Q: The target is ribosomal silencing factor RsfS: MKGKNDLELEKEVSSIVNIIEDKKGQDIKVYDMRGRSPFFDYSILCTGSSSRNIEAIASDIKKSLTNIRNVEGLEECNWVLIDGGDIIVSVFSKDAREYYQLDAFYSGVNGNQTEEEID

The starting antibody Fv is: VH: QVQLVQSGAEVKKPGSSVKVSCKASGYIFKFQIAEWVRQAPGQGLEWMGIISMYKGRTDYNQRFKGRVTITADESTSTAYMELSSLRSEDTAVYYCARPWSKGDSGLDLWGQGTLVTVSS VL: DIVMTQTPLSLSVTPGQPASISCRSSQSSSEKGGYYRLHWYLQKPGQSPQLLIYEASKRASGVPDRFSGSGSGTDFTLKISRVEAEDVGVYYCMQEHGYRGTFGQGTKLEIK

A model of the two together, with the target as the first chain:
Amino acid sequence: MKGKNDLELEKEVSSIVNIIEDKKGQDIKVYDMRGRSPFFDYSILCTGSSSRNIEAIASDIKKSLTNIRNVEGLEECNWVLIDGGDIIVSVFSKDAREYYQLDAFYSGVNGNQTEEEID
Amino acid sequence: QVQLVQSGAEVKKPGSSVKVSCKASGYIFKFQIAEWVRQAPGQGLEWMGIISMYKGRTDYNQRFKGRVTITADESTSTAYMELSSLRSEDTAVYYCARPWSKGDSGLDLWGQGTLVTVSS
Amino acid sequence: DIVMTQTPLSLSVTPGQPASISCRSSQSSSEKGGYYRLHWYLQKPGQSPQLLIYEASKRASGVPDRFSGSGSGTDFTLKISRVEAEDVGVYYCMQEHGYRGTFGQGTKLEIK
């Protein structure tokens, strides 16, 4: 029915960024997809330093998100995808992040639309 | 290590305005939330409003709507709270605070407080 | 409007004895991952408030385990198993609804 307003979403995004920073996650990127995707509002990418670090970050993010629809990749810890509906979070190993190129996809390297990238 | 440092105490006349600053140190400011809380002498805590640094979105306690304006300056990592049309009842300590949780909510980082005295 | 009612408003406790503070809300709080957004703060004399308990039952960093929180729905309790001199101050509950907060009126704890 009524979705979250922008301030509620931004507070939730802030919480997730704070979790990642507290767990020493690296290269945090926040992609604002409102007006570009009908399926979700934000995509957050980060890199963990080890499988243990990736698992720790993912675990804390799962506790923070309002509505978890799905979690994938936790067994292998190369790309953990946490689907929170409005907010999608990807916790990568360095190698997996370079391989899958989601940063290029979300930034629209070949697109005309400029999104604010947030470190 | 992380601190919120507020501007110094102020004495104001009724009908004037006050602007209190709150500077964060050691943090990436862009994705931060700042909240403002006040406390009149001998009274409890009262929530005033919130700002999301991303695009500067704000909301206010209805009691203060129209008199309070919260802003931020990302280049100096500073949030501001301005209260206009001051009355003697606005004499209080004004706190900035922000949620800093290792996975959750709650205001776990607080400034030292700024006393604003409105003398009639 | 949401009303937060704390009881008692004042406590006088002999050191080493337990204390209990109740907080009742006129409406249920927002939930996050199955946890209520109900927090407890302590304001020691002359200091800024400090977070004690978040999401009803979770202790903030550095908070001694003699502090515990519990409750659900609209009724919440902070307990101190053995009061110490350093626990003197005013305790506030605070409930979130979305991004807005509402504080209880406070409970002053003193040592006999």

Where do they meet?

A: Mainly along an RsfS helix. With each chain numbered sequentially, target Glu10 meets heavy-chain Ser52 and Arg57, while target Lys11 pairs with heavy-chain Glu35 and light-chain Glu96. Heavy-chain loops also reach target Val30, Asp32 and the tail around Glu116. All structures and outcomes here are computed predictions, untested by experiment.

Q: What does light-chain K32Q do? This CDR-L1 lysine hydrogen-bonds to target Ser15 and rests against Ser64.

A: Predicted binding is essentially unchanged. Glutamine finds no lasting partner, so the lysine's contacts seem dispensable. Only improvements enter the parent sequence, which therefore stays as it is.

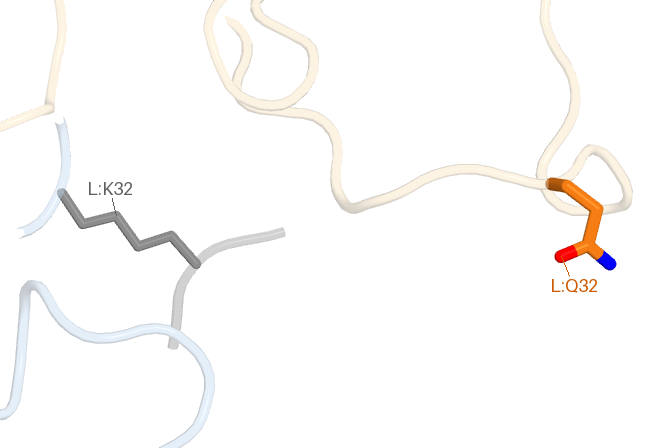
Light-chain K32Q, with the old side chain gray and the new orange; target residues, blue elsewhere, are too distant to draw. Throughout, dashed lines are the polar contacts of just the one model drawn; some don't hold up in repeat predictions, and the text doesn't count them.

Q: And heavy-chain S52P+R57W, in CDR-H2? The serine hydrogen-bonds to target Glu10, and the arginine forms salt bridges with Asp6 and Glu10.

A: The pair is predicted to be severely damaging, and the antibody cannot be placed reliably. Lost polar contacts or a proline-distorted loop could be responsible.

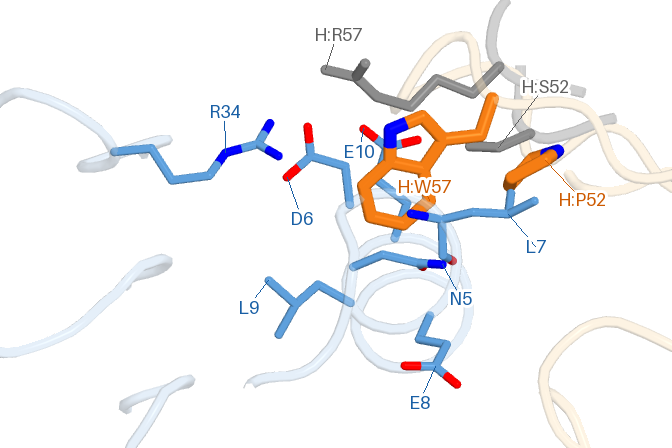
Heavy-chain S52P+R57W overlaid on the parent pose, near target Asp6, Glu10 and Arg34.

Q: What about heavy-chain Y54L? This CDR-H2 tyrosine lies against target Glu10 and Ile118 and hydrogen-bonds to Asp32.

A: The variant is predicted to bind far worse. No dependable arrangement emerges, perhaps because leucine lacks the ring and hydroxyl.

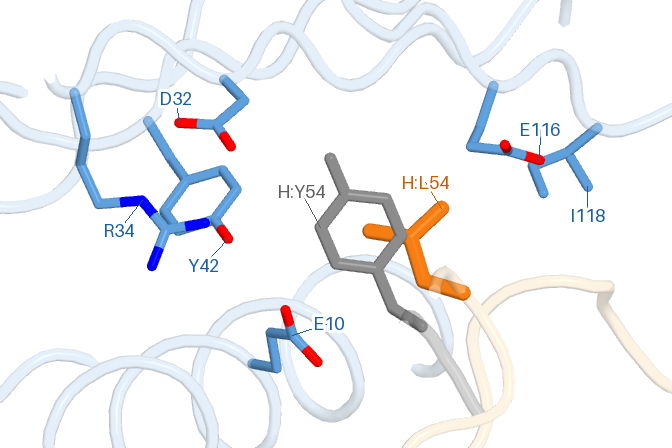
Heavy-chain Y54L near target Glu10, Asp32 and Ile118.

Q: Heavy-chain Trp100, in CDR-H3, only grazes target Asn18. What happens with W100R?

A: It is predicted to be tolerated, without gain. Arginine holds no stable contact, suggesting that this side chain contributes little.

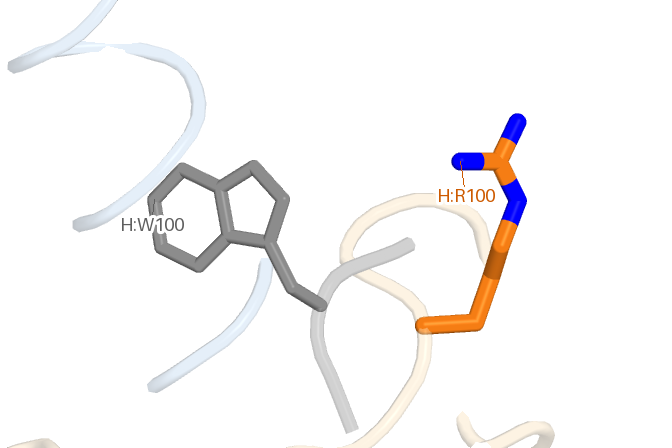
Heavy-chain W100R, with no target residue close enough to draw.

Q: And light-chain G33E, where a CDR-L1 glycine brushes target Lys63 and Leu65?

A: The modelled interface is about as good as before. Glutamate does not engage the target, and new contacts elsewhere bring no net benefit.

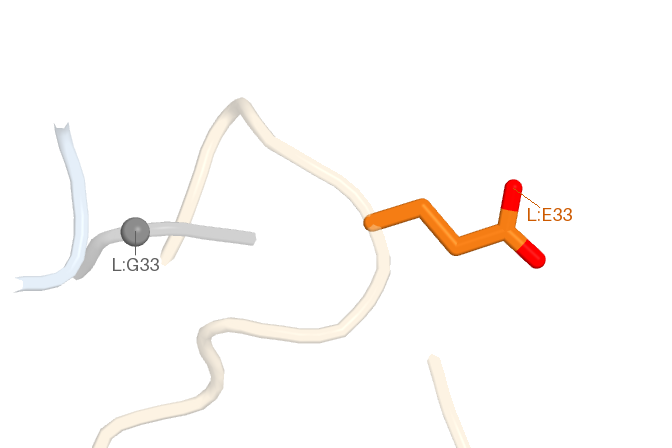
Light-chain G33E, with no target residue in drawing range.

Q: How does heavy-chain R57T+D104R fare? The arginine pairs with target Asp6 and Glu10 but sits near Arg34; the CDR-H3 aspartate has no regular partner.

A: It is predicted to bind better and becomes the parent sequence. Heavy-chain Thr57 rests on target Leu7. Heavy-chain Arg104 forms a salt bridge with target Glu12 and contacts Ser64 and Thr66, though Lys4 is close. These contacts may help, as may reduced repulsion from target Arg34, but neither mutation can be credited alone.

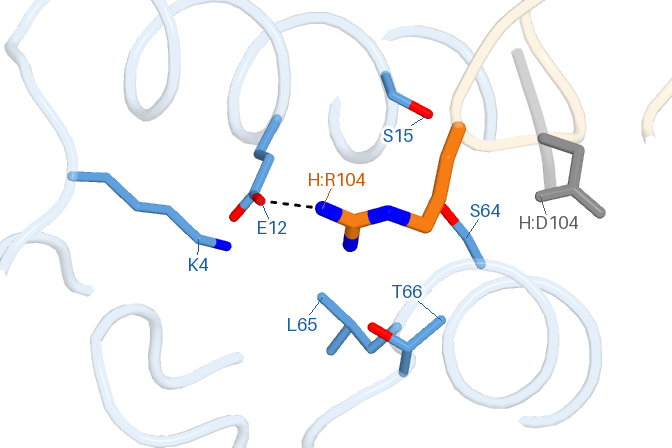
Heavy-chain D104R near target Lys4, Glu12, Ser64 and Thr66.

Q: What about heavy-chain Y54H+T57K? The tyrosine now contacts target Glu10, Asp32 and Glu116, and the threonine Leu7.

A: The modelled interface deteriorates sharply. Histidine hydrogen-bonds to target Glu116, while lysine touches Leu7 and pairs with Asp6. The smaller ring may fit poorly, or the restored positive charge may be unwelcome.

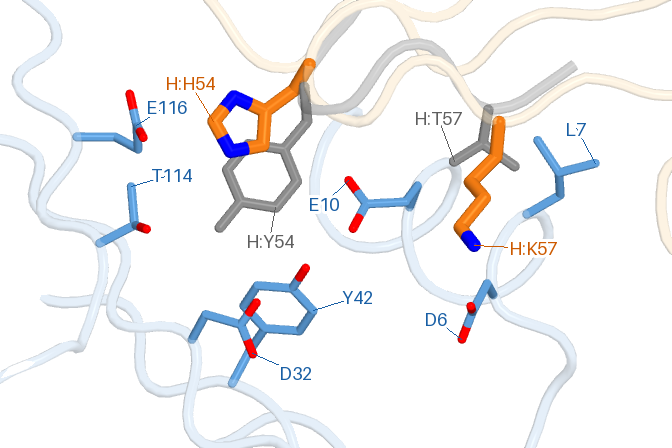
Heavy-chain Y54H+T57K near target Asp6, Leu7, Glu10 and Glu116.

Q: Light-chain Tyr35, in CDR-L1, leans on target Thr66. What does Y35G do?

A: Predicted binding hardly moves. That contact disappears, as does the one between heavy-chain Arg104 and target Ser64, so both appear secondary.

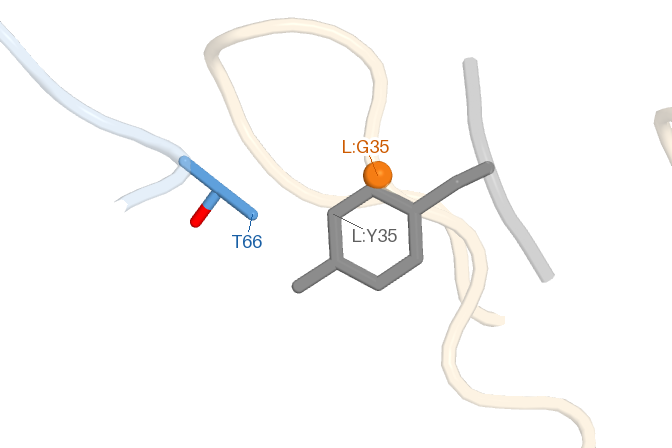
Light-chain Y35G beside target Thr66.

Q: And heavy-chain T57N+K102W? The threonine touches target Leu7, and the CDR-H3 lysine Asp22.

A: This variant is predicted to bind worse. Asparagine keeps target Leu7 and hydrogen-bonds to Glu10, while tryptophan merely skims Asp60. A bulky aromatic may suit those acidic surroundings poorly, although either mutation could be responsible.

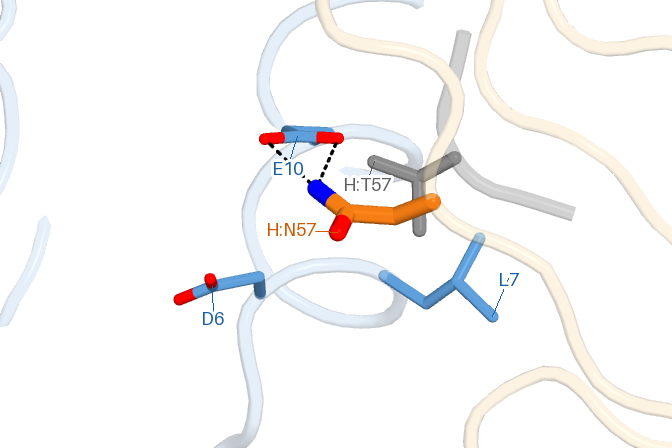
Heavy-chain T57N near target Asp6, Leu7 and Glu10.

Q: What if heavy-chain Y54R replaces the tyrosine lying against target Glu10, Asp32 and Glu116?

A: The mutation is predicted to be damaging. Arginine forms salt bridges with target Glu10 and Glu116 and a hydrogen bond to Tyr42, while heavy-chain Lys30 loses its packing against target Glu116. Ring shape may matter more here than complementary charge.

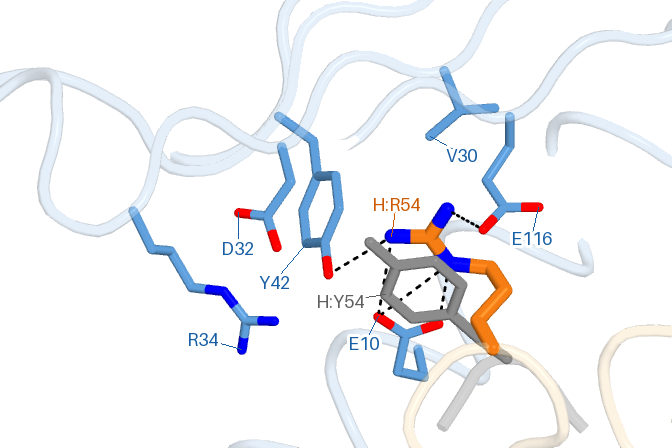
Heavy-chain Y54R near target Glu10, Tyr42 and Glu116.

Q: How about heavy-chain F31N+I50Y? The CDR-H1 phenylalanine nestles among target Val13, Val30, Glu116 and Ile118, its backbone bonding to Ser14; the CDR-H2 isoleucine touches Leu7.

A: Predicted binding is far worse, with no trustworthy placement. Asparagine may leave the largely hydrophobic patch unfilled, or tyrosine may crowd target Leu7.

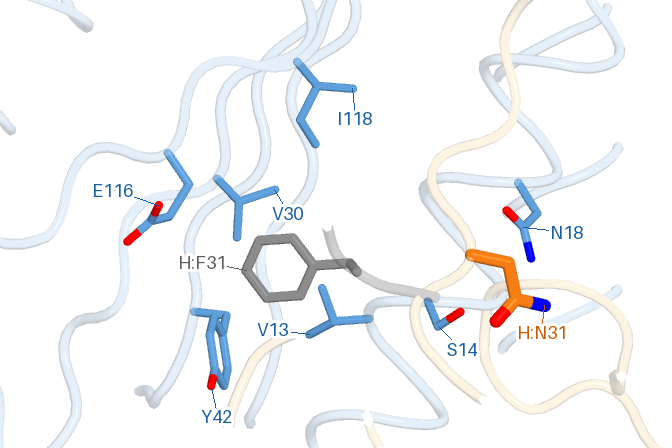
Heavy-chain F31N overlaid on the parent pose, near target Val13, Val30 and Ile118.

Q: And heavy-chain F31Y, at that same phenylalanine?

A: The modelled interface improves, and this variant becomes the parent sequence. Tyrosine keeps most of the contacts, trades target Val13 for Val17, and hydrogen-bonds to the Glu116 backbone. Its hydroxyl probably anchors the tail while the ring preserves packing. Nearby, heavy-chain Tyr54 shifts its hydrogen bond from target Asp32 to the Glu10 backbone.

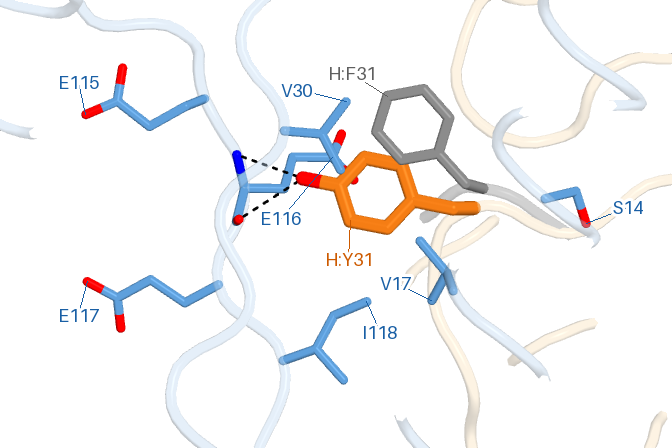
Heavy-chain F31Y among target Val17, Val30, Glu116 and Ile118.

Q: What does heavy-chain Y54L+K102I do? The tyrosine now sits on target Glu10, and the lysine grazes Ile19 and Asp22.

A: The pair is predicted to bind worse. Leucine contacts target Glu10 and Tyr42 without the hydrogen bond, and isoleucine finds no steady partner. Losing the tyrosine is a plausible cause, though this pair cannot establish it.

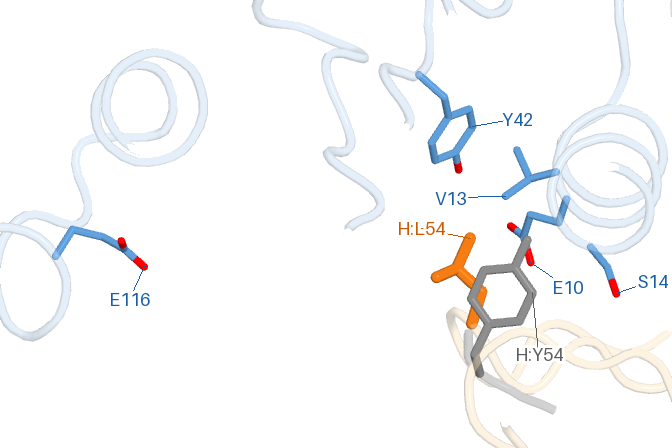
Heavy-chain Y54L near target Glu10 and Tyr42.

Q: Light-chain Gly33 now has no lasting target contact. What about G33N?

A: It is predicted to be neutral. Asparagine hydrogen-bonds to the backbone of target Thr66, but light-chain Tyr35 loses touch with that residue, possibly an even trade.

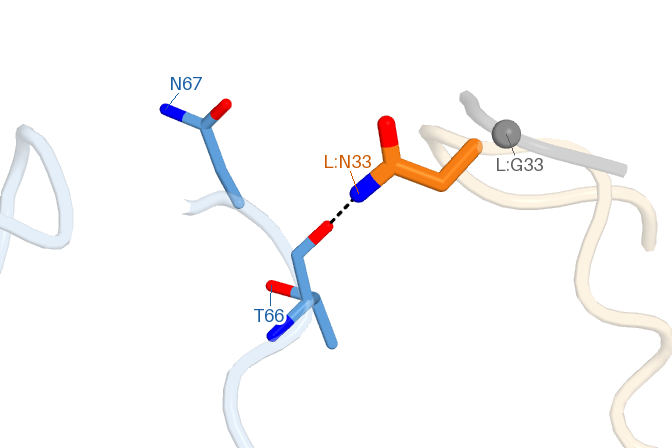
Light-chain G33N beside target Thr66 and Asn67.

Q: And heavy-chain S101P, where a CDR-H3 serine brushes target Asn18?

A: The modelled interface holds about level. Proline makes the same glancing contact, and the loop apparently accepts its rigidity.

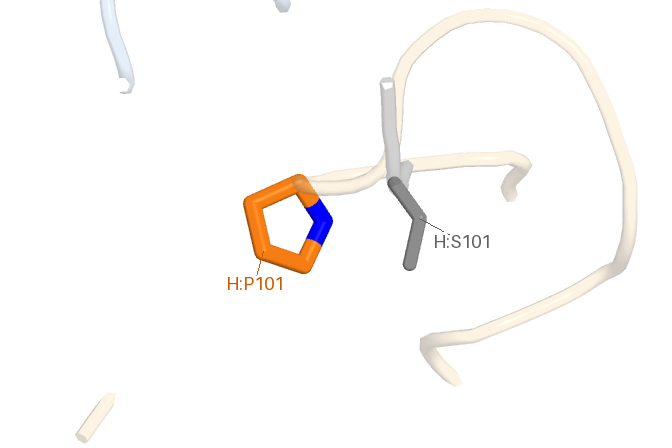
Heavy-chain S101P, with no target residue near enough to show.

Q: What about heavy-chain K102I alone, replacing the lysine that grazes target Ile19 and Asp22?

A: It is predicted to be tolerated, with no advantage. Isoleucine only skims target Ser64. This points to heavy-chain Y54L as the costly part of the earlier pair.

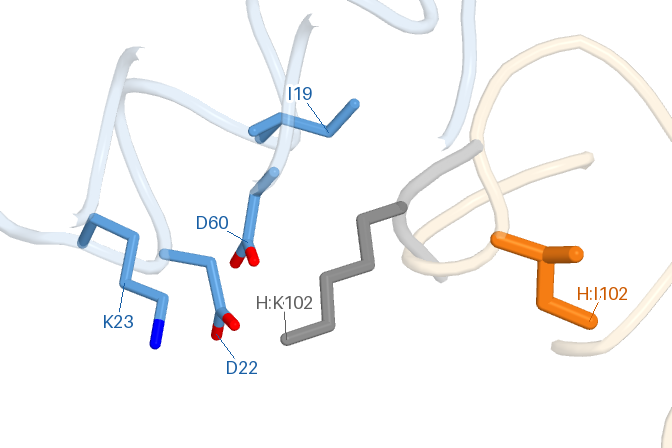
Heavy-chain K102I near target Ile19, Asp22 and Asp60.

Q: Heavy-chain Lys55, in CDR-H2, lies against target Glu10 and pairs with Asp32, close to Arg34. What does K55R do?

A: The modelled interface deteriorates. Arginine keeps the salt bridge and remains near target Arg34, but leaves Glu10, and heavy-chain Tyr54 loses its hydrogen bond there. The broader charged group may unsettle its neighbors.

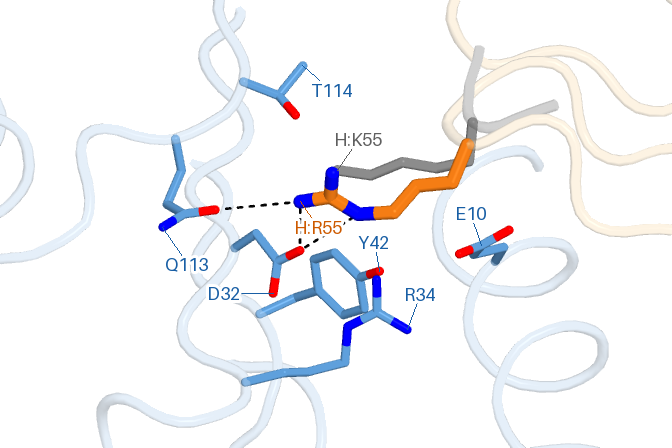
Heavy-chain K55R near target Glu10, Asp32 and Arg34.

Q: Which design is best overall?

A: The one carrying heavy-chain F31Y+R57T+D104R, which is predicted to bind far better than the start, with a confidently modelled interface: VH: QVQLVQSGAEVKKPGSSVKVSCKASGYIFKYQIAEWVRQAPGQGLEWMGIISMYKGTTDYNQRFKGRVTITADESTSTAYMELSSLRSEDTAVYYCARPWSKGRSGLDLWGQGTLVTVSS VL: DIVMTQTPLSLSVTPGQPASISCRSSQSSSEKGGYYRLHWYLQKPGQSPQLLIYEASKRASGVPDRFSGSGSGTDFTLKISRVEAEDVGVYYCMQEHGYRGTFGQGTKLEIK

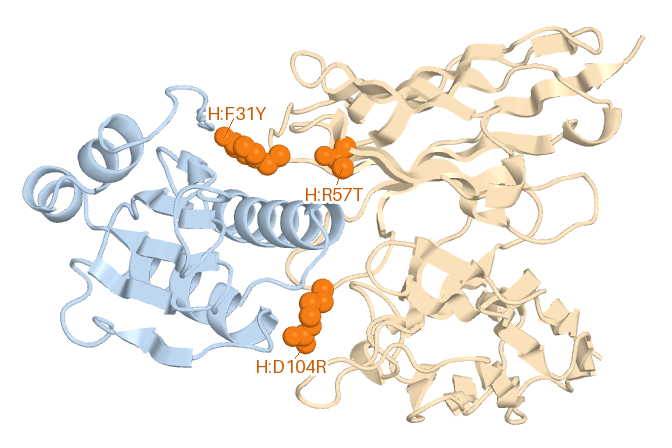
The final complex, with the target pale blue, the antibody pale orange and the mutated side chains as orange spheres.

Q: What does this target want from a binder?

A: The predictions favor tyrosines at heavy-chain 31 and 54. The first covers target Val17, Val30 and Ile118 and bonds to the tail's backbone, while the second holds Glu10. They also favor heavy-chain Lys55 against target Asp32, and the combination of a small heavy-chain Thr57 on target Leu7 with a long, positive heavy-chain Arg104 reaching target Ser64 and Thr66. Heavy-chain Glu35 and light-chain Glu96 still pair with target Lys11, though no variant probes them.

The predictions argue against replacing heavy-chain Tyr54, even to gain salt bridges, or enlarging heavy-chain Lys55 to arginine. Heavy-chain S52P+R57W, F31N+I50Y and T57N+K102W are disfavored as pairs. Light-chain 32, 33 and 35 and heavy-chain 100 to 102 accept the single mutations tried, but offer no predicted gain.